# Mutations in a minibinder against a Ccm domain-containing protein

The target is a Ccm domain-containing protein from an unclassified Escherichia.

Target sequence: MENRNSANETGTDSTVIASDVVFDGNINSNKQIYIYGCVNGNVIAKDGLVKIMRNGVVEGNITSRELIVDGNIKGHCQSDSVDIYENGRLDGTLVYISLSIKKGGVFTGKAEVLTQAPVKQKIVELKSESVTVVPEKCASREKR

Starting binder sequence: SNLEAIARNYFEFFISYLRKMKKEDPEITEEVFQELKDRFVKFMREVGLNPDNFPWDEEIQKILNQ

Computed backbone of the complex, before any changes:
Amino acid sequence: MENRNSANETGTDSTVIASDVVFDGNINSNKQIYIYGCVNGNVIAKDGLVKIMRNGVVEGNITSRELIVDGNIKGHCQSDSVDIYENGRLDGTLVYISLSIKKGGVFTGKAEVLTQAPVKQKIVELKSESVTVVPEKCASREKR
Amino acid sequence: SNLEAIARNYFEFFISYLRKMKKEDPEITEEVFQELKDRFVKFMREVGLNPDNFPWDEEIQKILNQ
């Protein structure tokens, strides 16, 4: 038997929303969720990772331990660790413990950090005007 | 409703965070938790979520009494 006990018990299964998928509904997982396509709804990975890939779009609510944004989010995000990559766009609300935004990444909206430490030295006025490019909605595939 | 589901996600995320804090600092006081709750509830209202129908104090007391 050369099976290395690798089959079903790996438990490392990821959820993938492929690039041509438009999903309306809720995704709930304990593992990793990778979104290449569009999701309208809730994406929950309480102890896991949610990664919005370069062309992925989520409109709705995201809860996770780790959130990586390389695509577009419009809605409400609550994650322990948030990384917005250079092509990432997050528009809406963000609750986090740690946040990193790479050069080029954009967050627009309101945010709250969960920490005991008093906010000492900043008066952050978030831009609330969204005159910029409207994120693509997942609802329409515009003919193709 | 969708807003109620979002508010519940906020509530549960906050409570989960407090549980982690209590594990890491068993000496943490109720005063710290109440201050964090007050800030978080204020934020929920600012973003249009209704925080009033959740058992904040009951859950906080459960965590403190662990």

Every structure and outcome here is a computed prediction, and none comes from a measurement.

1. What happens when F43M/V47S changes the binder's second helix? The mutant is predicted to weaken binding, so the starting design stays. Binder F43 lies against target V95, K110, A111 and E112, whereas methionine reaches only V95. Binder S47 trades valine's packing against target T93 and K110 for a hydrogen bond to T93, and binder Y10 loses its own bond to that threonine. Reduced nonpolar contact is a likely cost, though neither mutation is isolated.

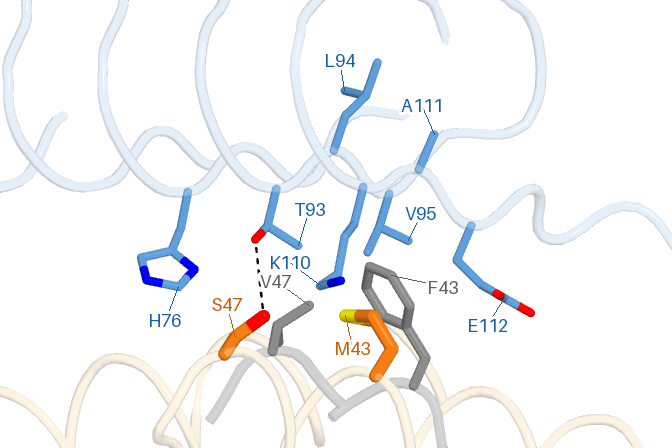
F43M/V47S near target T93, V95, K110 and E112, with old side chains gray, new ones orange and target residues blue. Dashes in these pictures mark polar contacts in a single prediction; the text counts only contacts that most of the models share.

2. How does D25E/F40L fare, with one mutation in a loop and one in the second helix? It is a better predicted binder and becomes the best design so far. Binder E25 only grazes target Q116. Binder L40 keeps phenylalanine's contact with target V95 but leaves target L114, which binder L36 now meets. Contacts also shift around binder I6 and Y10. The helices may settle differently, but the credit cannot be assigned to either mutation.

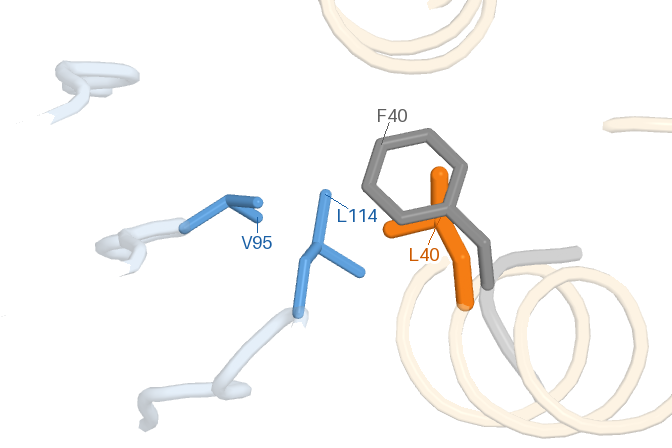
F40L beside target V95 and L114.

3. What does R39W do in the second helix? It is predicted to destabilize the complex greatly and is dropped. Binder R39 forms a salt bridge with target E112 and a hydrogen bond to the backbone of target V113. The mutant cannot be placed reliably on the target, so its contacts are unknown. Tryptophan presumably cannot replace arginine's charge and flexible reach.

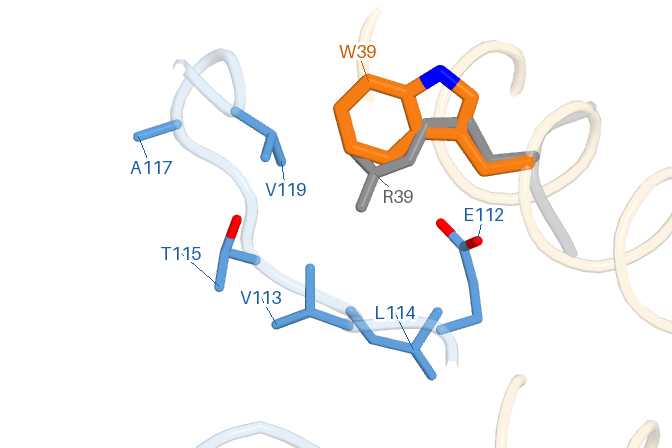
R39W laid onto the earlier design's pose, near target E112, V113 and T115.

4. Does a hydroxyl added to the first helix by F13Y make a difference? Predicted binding is about the same, and F13 stays. The ring still rests against target Q78, S79, V95 and L114, and tyrosine adds hydrogen bonds to the side chain and backbone of target D80. These may merely offset the cost of taking a hydroxyl out of water, or the contacts lost by binder Y10 and L36.

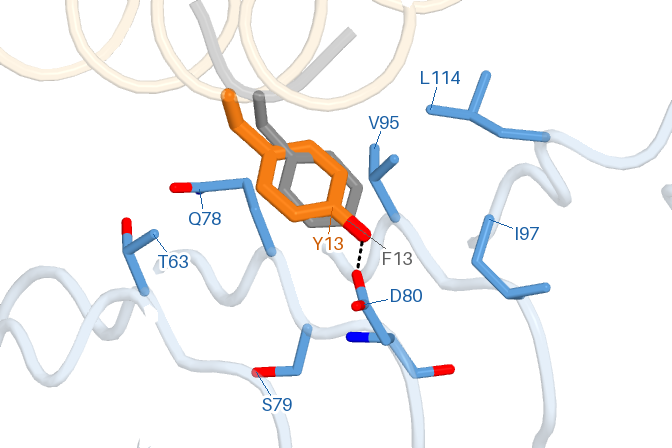
F13Y among target Q78, S79, D80, V95 and L114.

5. What if N9S shortens a polar side chain in the first helix? This is predicted to strengthen binding, and it joins D25E/F40L in the best design so far. Asparagine only brushes target N61 and Q78, while serine hydrogen-bonds to N61. Binder I6 also gains contact with target N61, binder F13 meets target T63, and binder E12 forms a salt bridge with target K46. The smaller residue may let the helix sit closer to the target's strands.

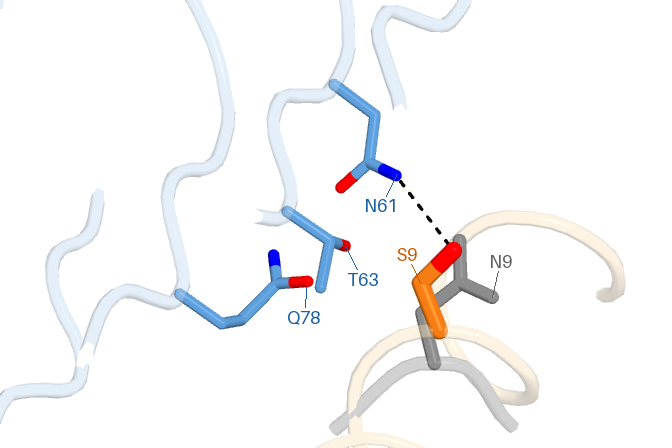
N9S beside target N61, T63 and Q78.

6. How does a branched side chain compare with a ring in F13I? The mutant is expected to be a much weaker binder and is set aside. Binder F13 spans target T63, Q78, S79, D80, V95 and L114, but isoleucine reaches only Q78 and S79. Binder L36 also loses target L114. Being hydrophobic is apparently insufficient here without the breadth of a ring.

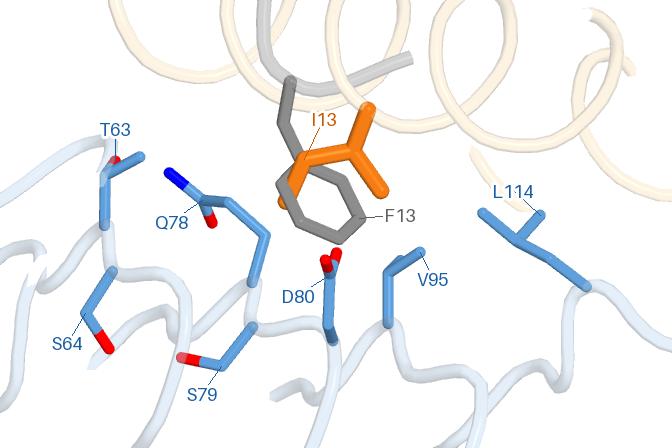
F13I among target T63, Q78, S79, V95 and L114.

7. What follows when Y17F removes a hydroxyl from the first helix? The predicted stability of the complex hardly changes, so Y17 remains. Either ring lies against target I97 and L114, which suggests that the hydroxyl adds little. The salt bridge from binder E12 to target K46 and the contact of binder L36 with target L114 disappear without an evident net cost.

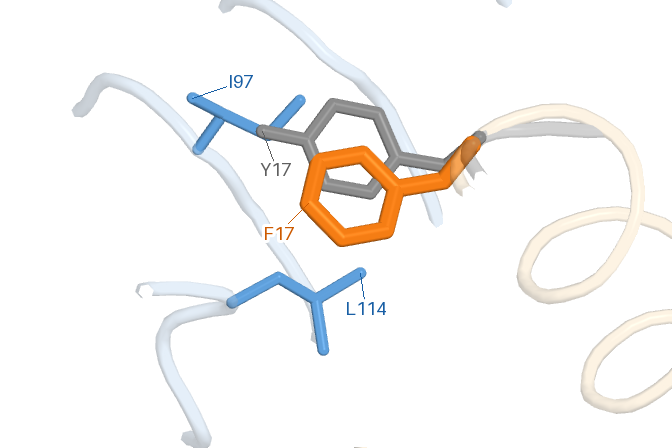
Y17F against target I97 and L114.

8. What about changing both helices with F13L/L36H? The pair is predicted to weaken binding greatly and is not kept. Binder L13 retains target Q78, V95 and L114 but gives up T63, S79 and D80. Binder H36 only skims target L114, where leucine had nestled, and the salt bridges to target K46 and D80 vanish. Poorer nonpolar packing at either position could contribute.

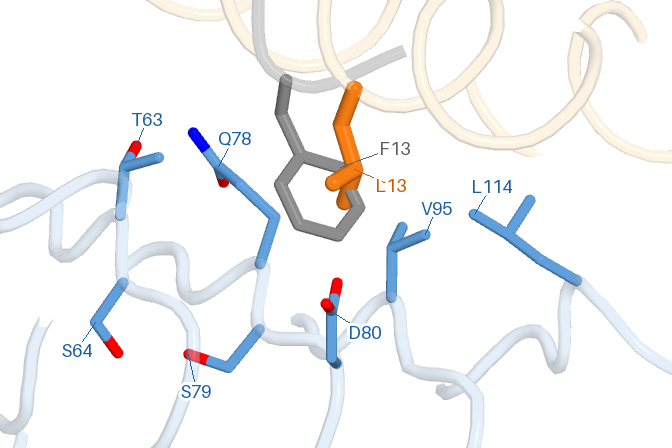
F13L among target T63, Q78, D80, V95 and L114.

9. What is the effect of removing a first-helix charge with E12M? Predicted binding is essentially unchanged, and E12 stays. Glutamate pairs with target K46, whereas methionine finds no lasting partner. This salt bridge seems to be worth little, as is common for charges that water can solvate equally well.

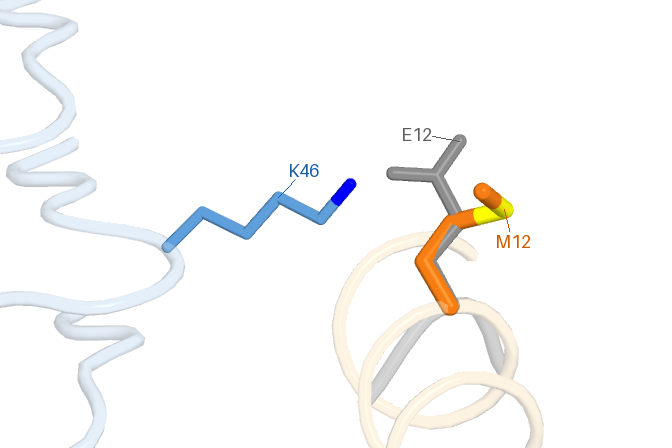
E12M near target K46.

10. How does the first helix respond to Y10F? The mutant is expected to bind about as well, and Y10 is retained. In the best design so far, tyrosine hydrogen-bonds to target H76 and T93. Phenylalanine cannot, yet it still covers target H76, Q78 and V95. The ring's packing probably matters more than those bonds.

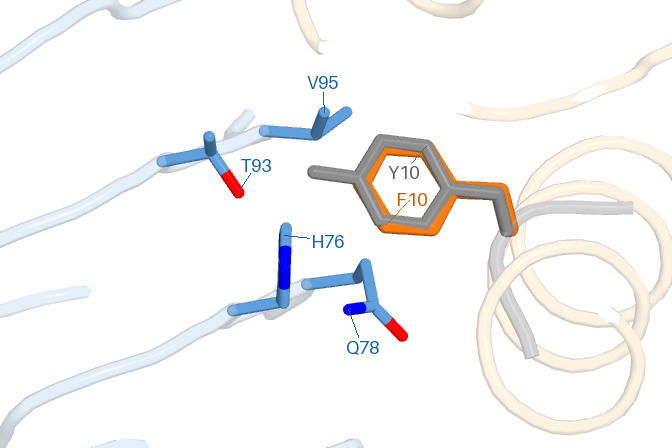
Y10F beside target H76, Q78, T93 and V95.

11. Where does E12D/F43N lead? It gives a far poorer predicted binder and is discarded. The shorter binder D12 scarcely reaches target K46. Binder N43 keeps only target E112, where the ring also covered T93, V95, K110 and A111. Since E12M gives up the salt bridge harmlessly, the missing ring is a plausible explanation, but this pair does not separate the mutations.

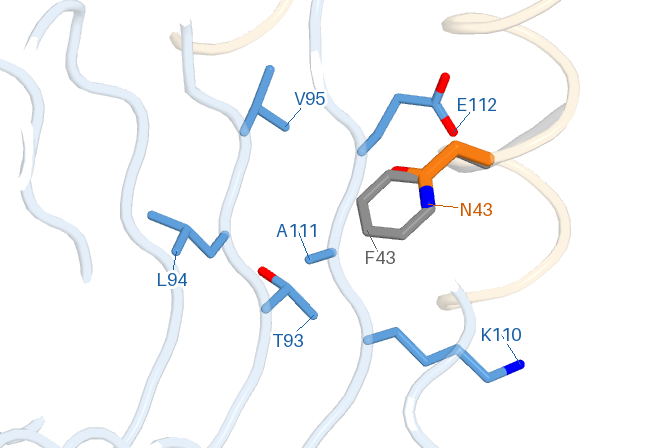
F43N near target T93, V95, K110, A111 and E112.

12. What does I6H bring to the start of the first helix? It is predicted to destabilize the complex severely, so I6 stays. Histidine touches target N61 and H76, as isoleucine does, and adds a hydrogen bond to H76. Binder F13 loses target T63, while binder Y10 and L36 gain contacts. These changes do not explain so large an effect, though a polar ring may suit the site less well than an aliphatic chain.

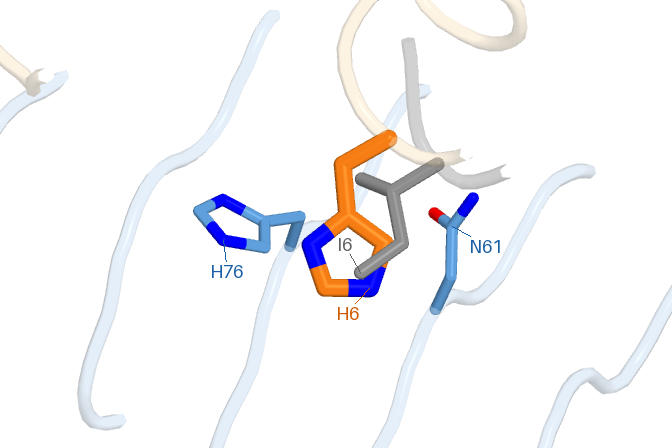
I6H beside target N61 and H76.

13. What if F14W enlarges a ring in the first helix? A much weaker binder is expected, and the mutation is dropped. Binder F14 only grazes target L114, tryptophan makes no consistent target contact, and binder F13 loses target T63. The interface alone hardly accounts for the result. Perhaps the extra bulk disturbs packing between the binder's helices.

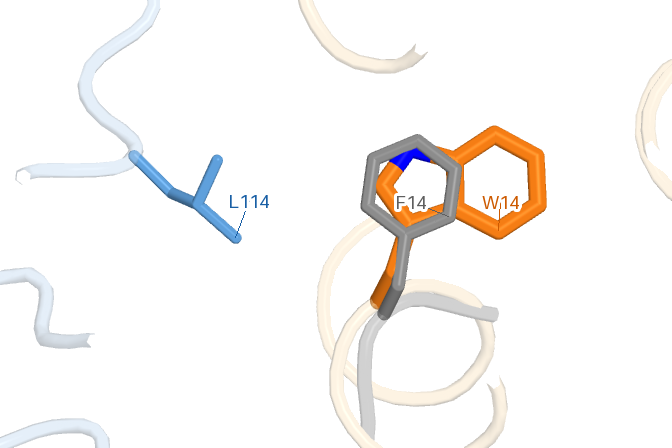
F14W near target L114.

14. How does a charge introduced into the binder's loop by I28R play out? It is predicted to weaken binding, so I28 remains. Isoleucine lightly touches target Q116, arginine has no settled target partner, and binder F13 again loses target T63. With so little direct contact at stake, isoleucine may serve mainly to support the binder's fold.

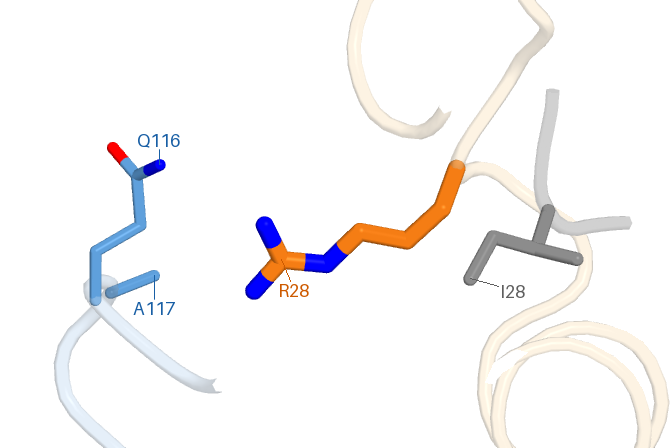
I28R near target Q116 and A117.

15. What comes of exchanging a ring for a positive charge in Y17K? The mutant is a poorer predicted binder and is not carried forward. Lysine still touches target I97 and L114 and forms a salt bridge with target D80. However, binder K20 loses its own bridge to that aspartate, and binder F13 loses target T63 and D80. The new charge pair seems only to replace an existing one, while lysine probably covers the nonpolar patch less well than either ring.

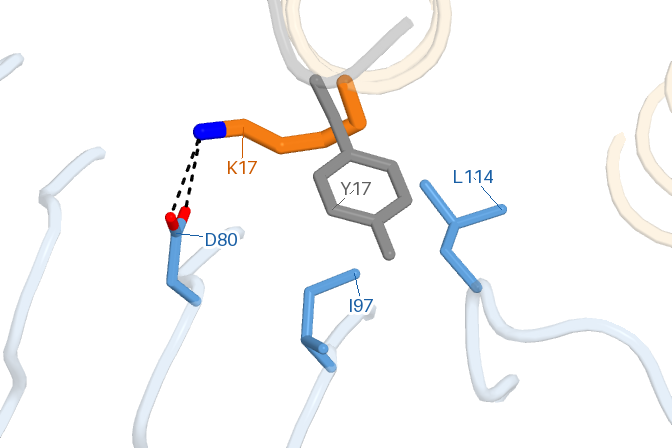
Y17K beside target D80, I97 and L114.

16. How does F43M/E46K affect the second helix's fit? The pair is predicted to destabilize the complex and is set aside. Binder K46 lies against target K110, which glutamate hardly reached, but binder M43 keeps only target E112 from the ring's broad footprint. Lost packing would fit the other mutants at position 43, although neighbouring positive charges could also contribute.

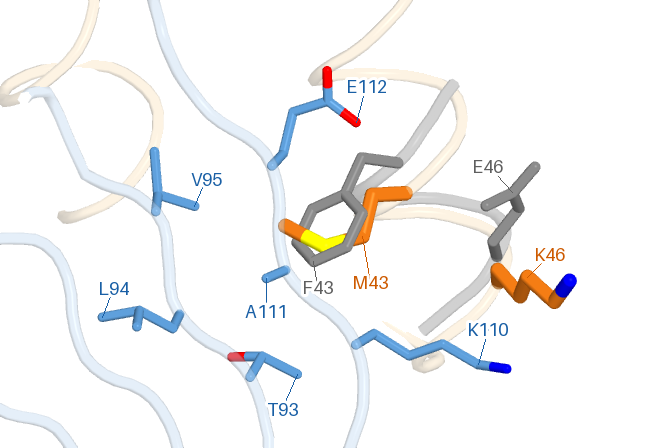
F43M/E46K near target T93, V95, K110 and E112.

17. What happens with the small polar residues of F13T/R39N? They are predicted to weaken binding greatly, and neither is kept. No reliable bound arrangement emerges, so the new contacts cannot be described. The mutant lacks both the broad ring of binder F13 and the arginine that engages target E112 and the backbone of V113 and T115. Earlier single mutants suggest that either loss could matter.

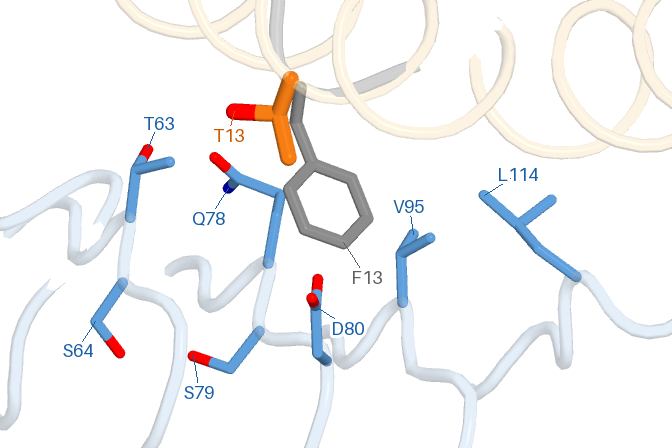
F13T laid onto the earlier design's pose, near target Q78, S79, V95 and L114.

The best design overall carries N9S/D25E/F40L. It is expected to be a much stronger binder than the starting design, and its interface is predicted with confidence.

Final binder sequence: SNLEAIARSYFEFFISYLRKMKKEEPEITEEVFQELKDRLVKFMREVGLNPDNFPWDEEIQKILNQ

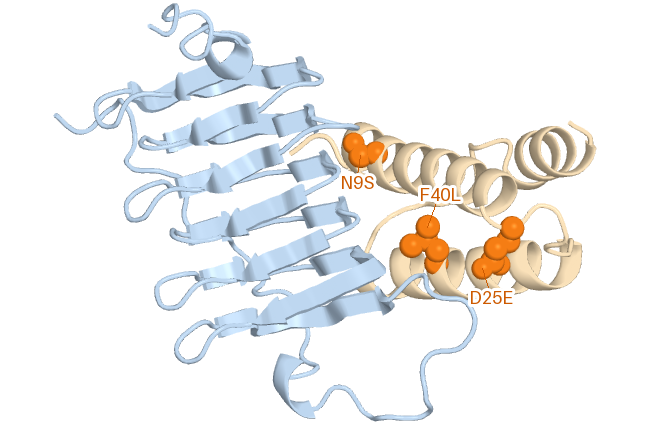
The whole final complex, with the target pale blue, the binder pale orange and the side chains changed by N9S/D25E/F40L as orange spheres.

What, then, does this target want from a binder? The predictions favor two helices that lay nonpolar side chains across the surface around target V95 and L114. At binder position 13 they favor phenylalanine or tyrosine, and either ring also serves at 10 and 17. Phenylalanine appears preferred at 43, although it is only ever replaced alongside another mutation. They also favor isoleucine at 6, a small hydrogen-bonding serine at 9 facing target N61, and arginine at 39 to engage target E112 and the nearby backbone. Binder L40 and E25 are favored as a pair, while the charge at 12 appears dispensable.

The predictions argue against shrinking the binder's rings at 13 and 43, placing tryptophan at 14 or 39, putting histidine at 6, or adding positive charge at 17 or 28. An extra hydrogen bond or salt bridge does not by itself improve predicted binding, so each should be judged together with the packing around it.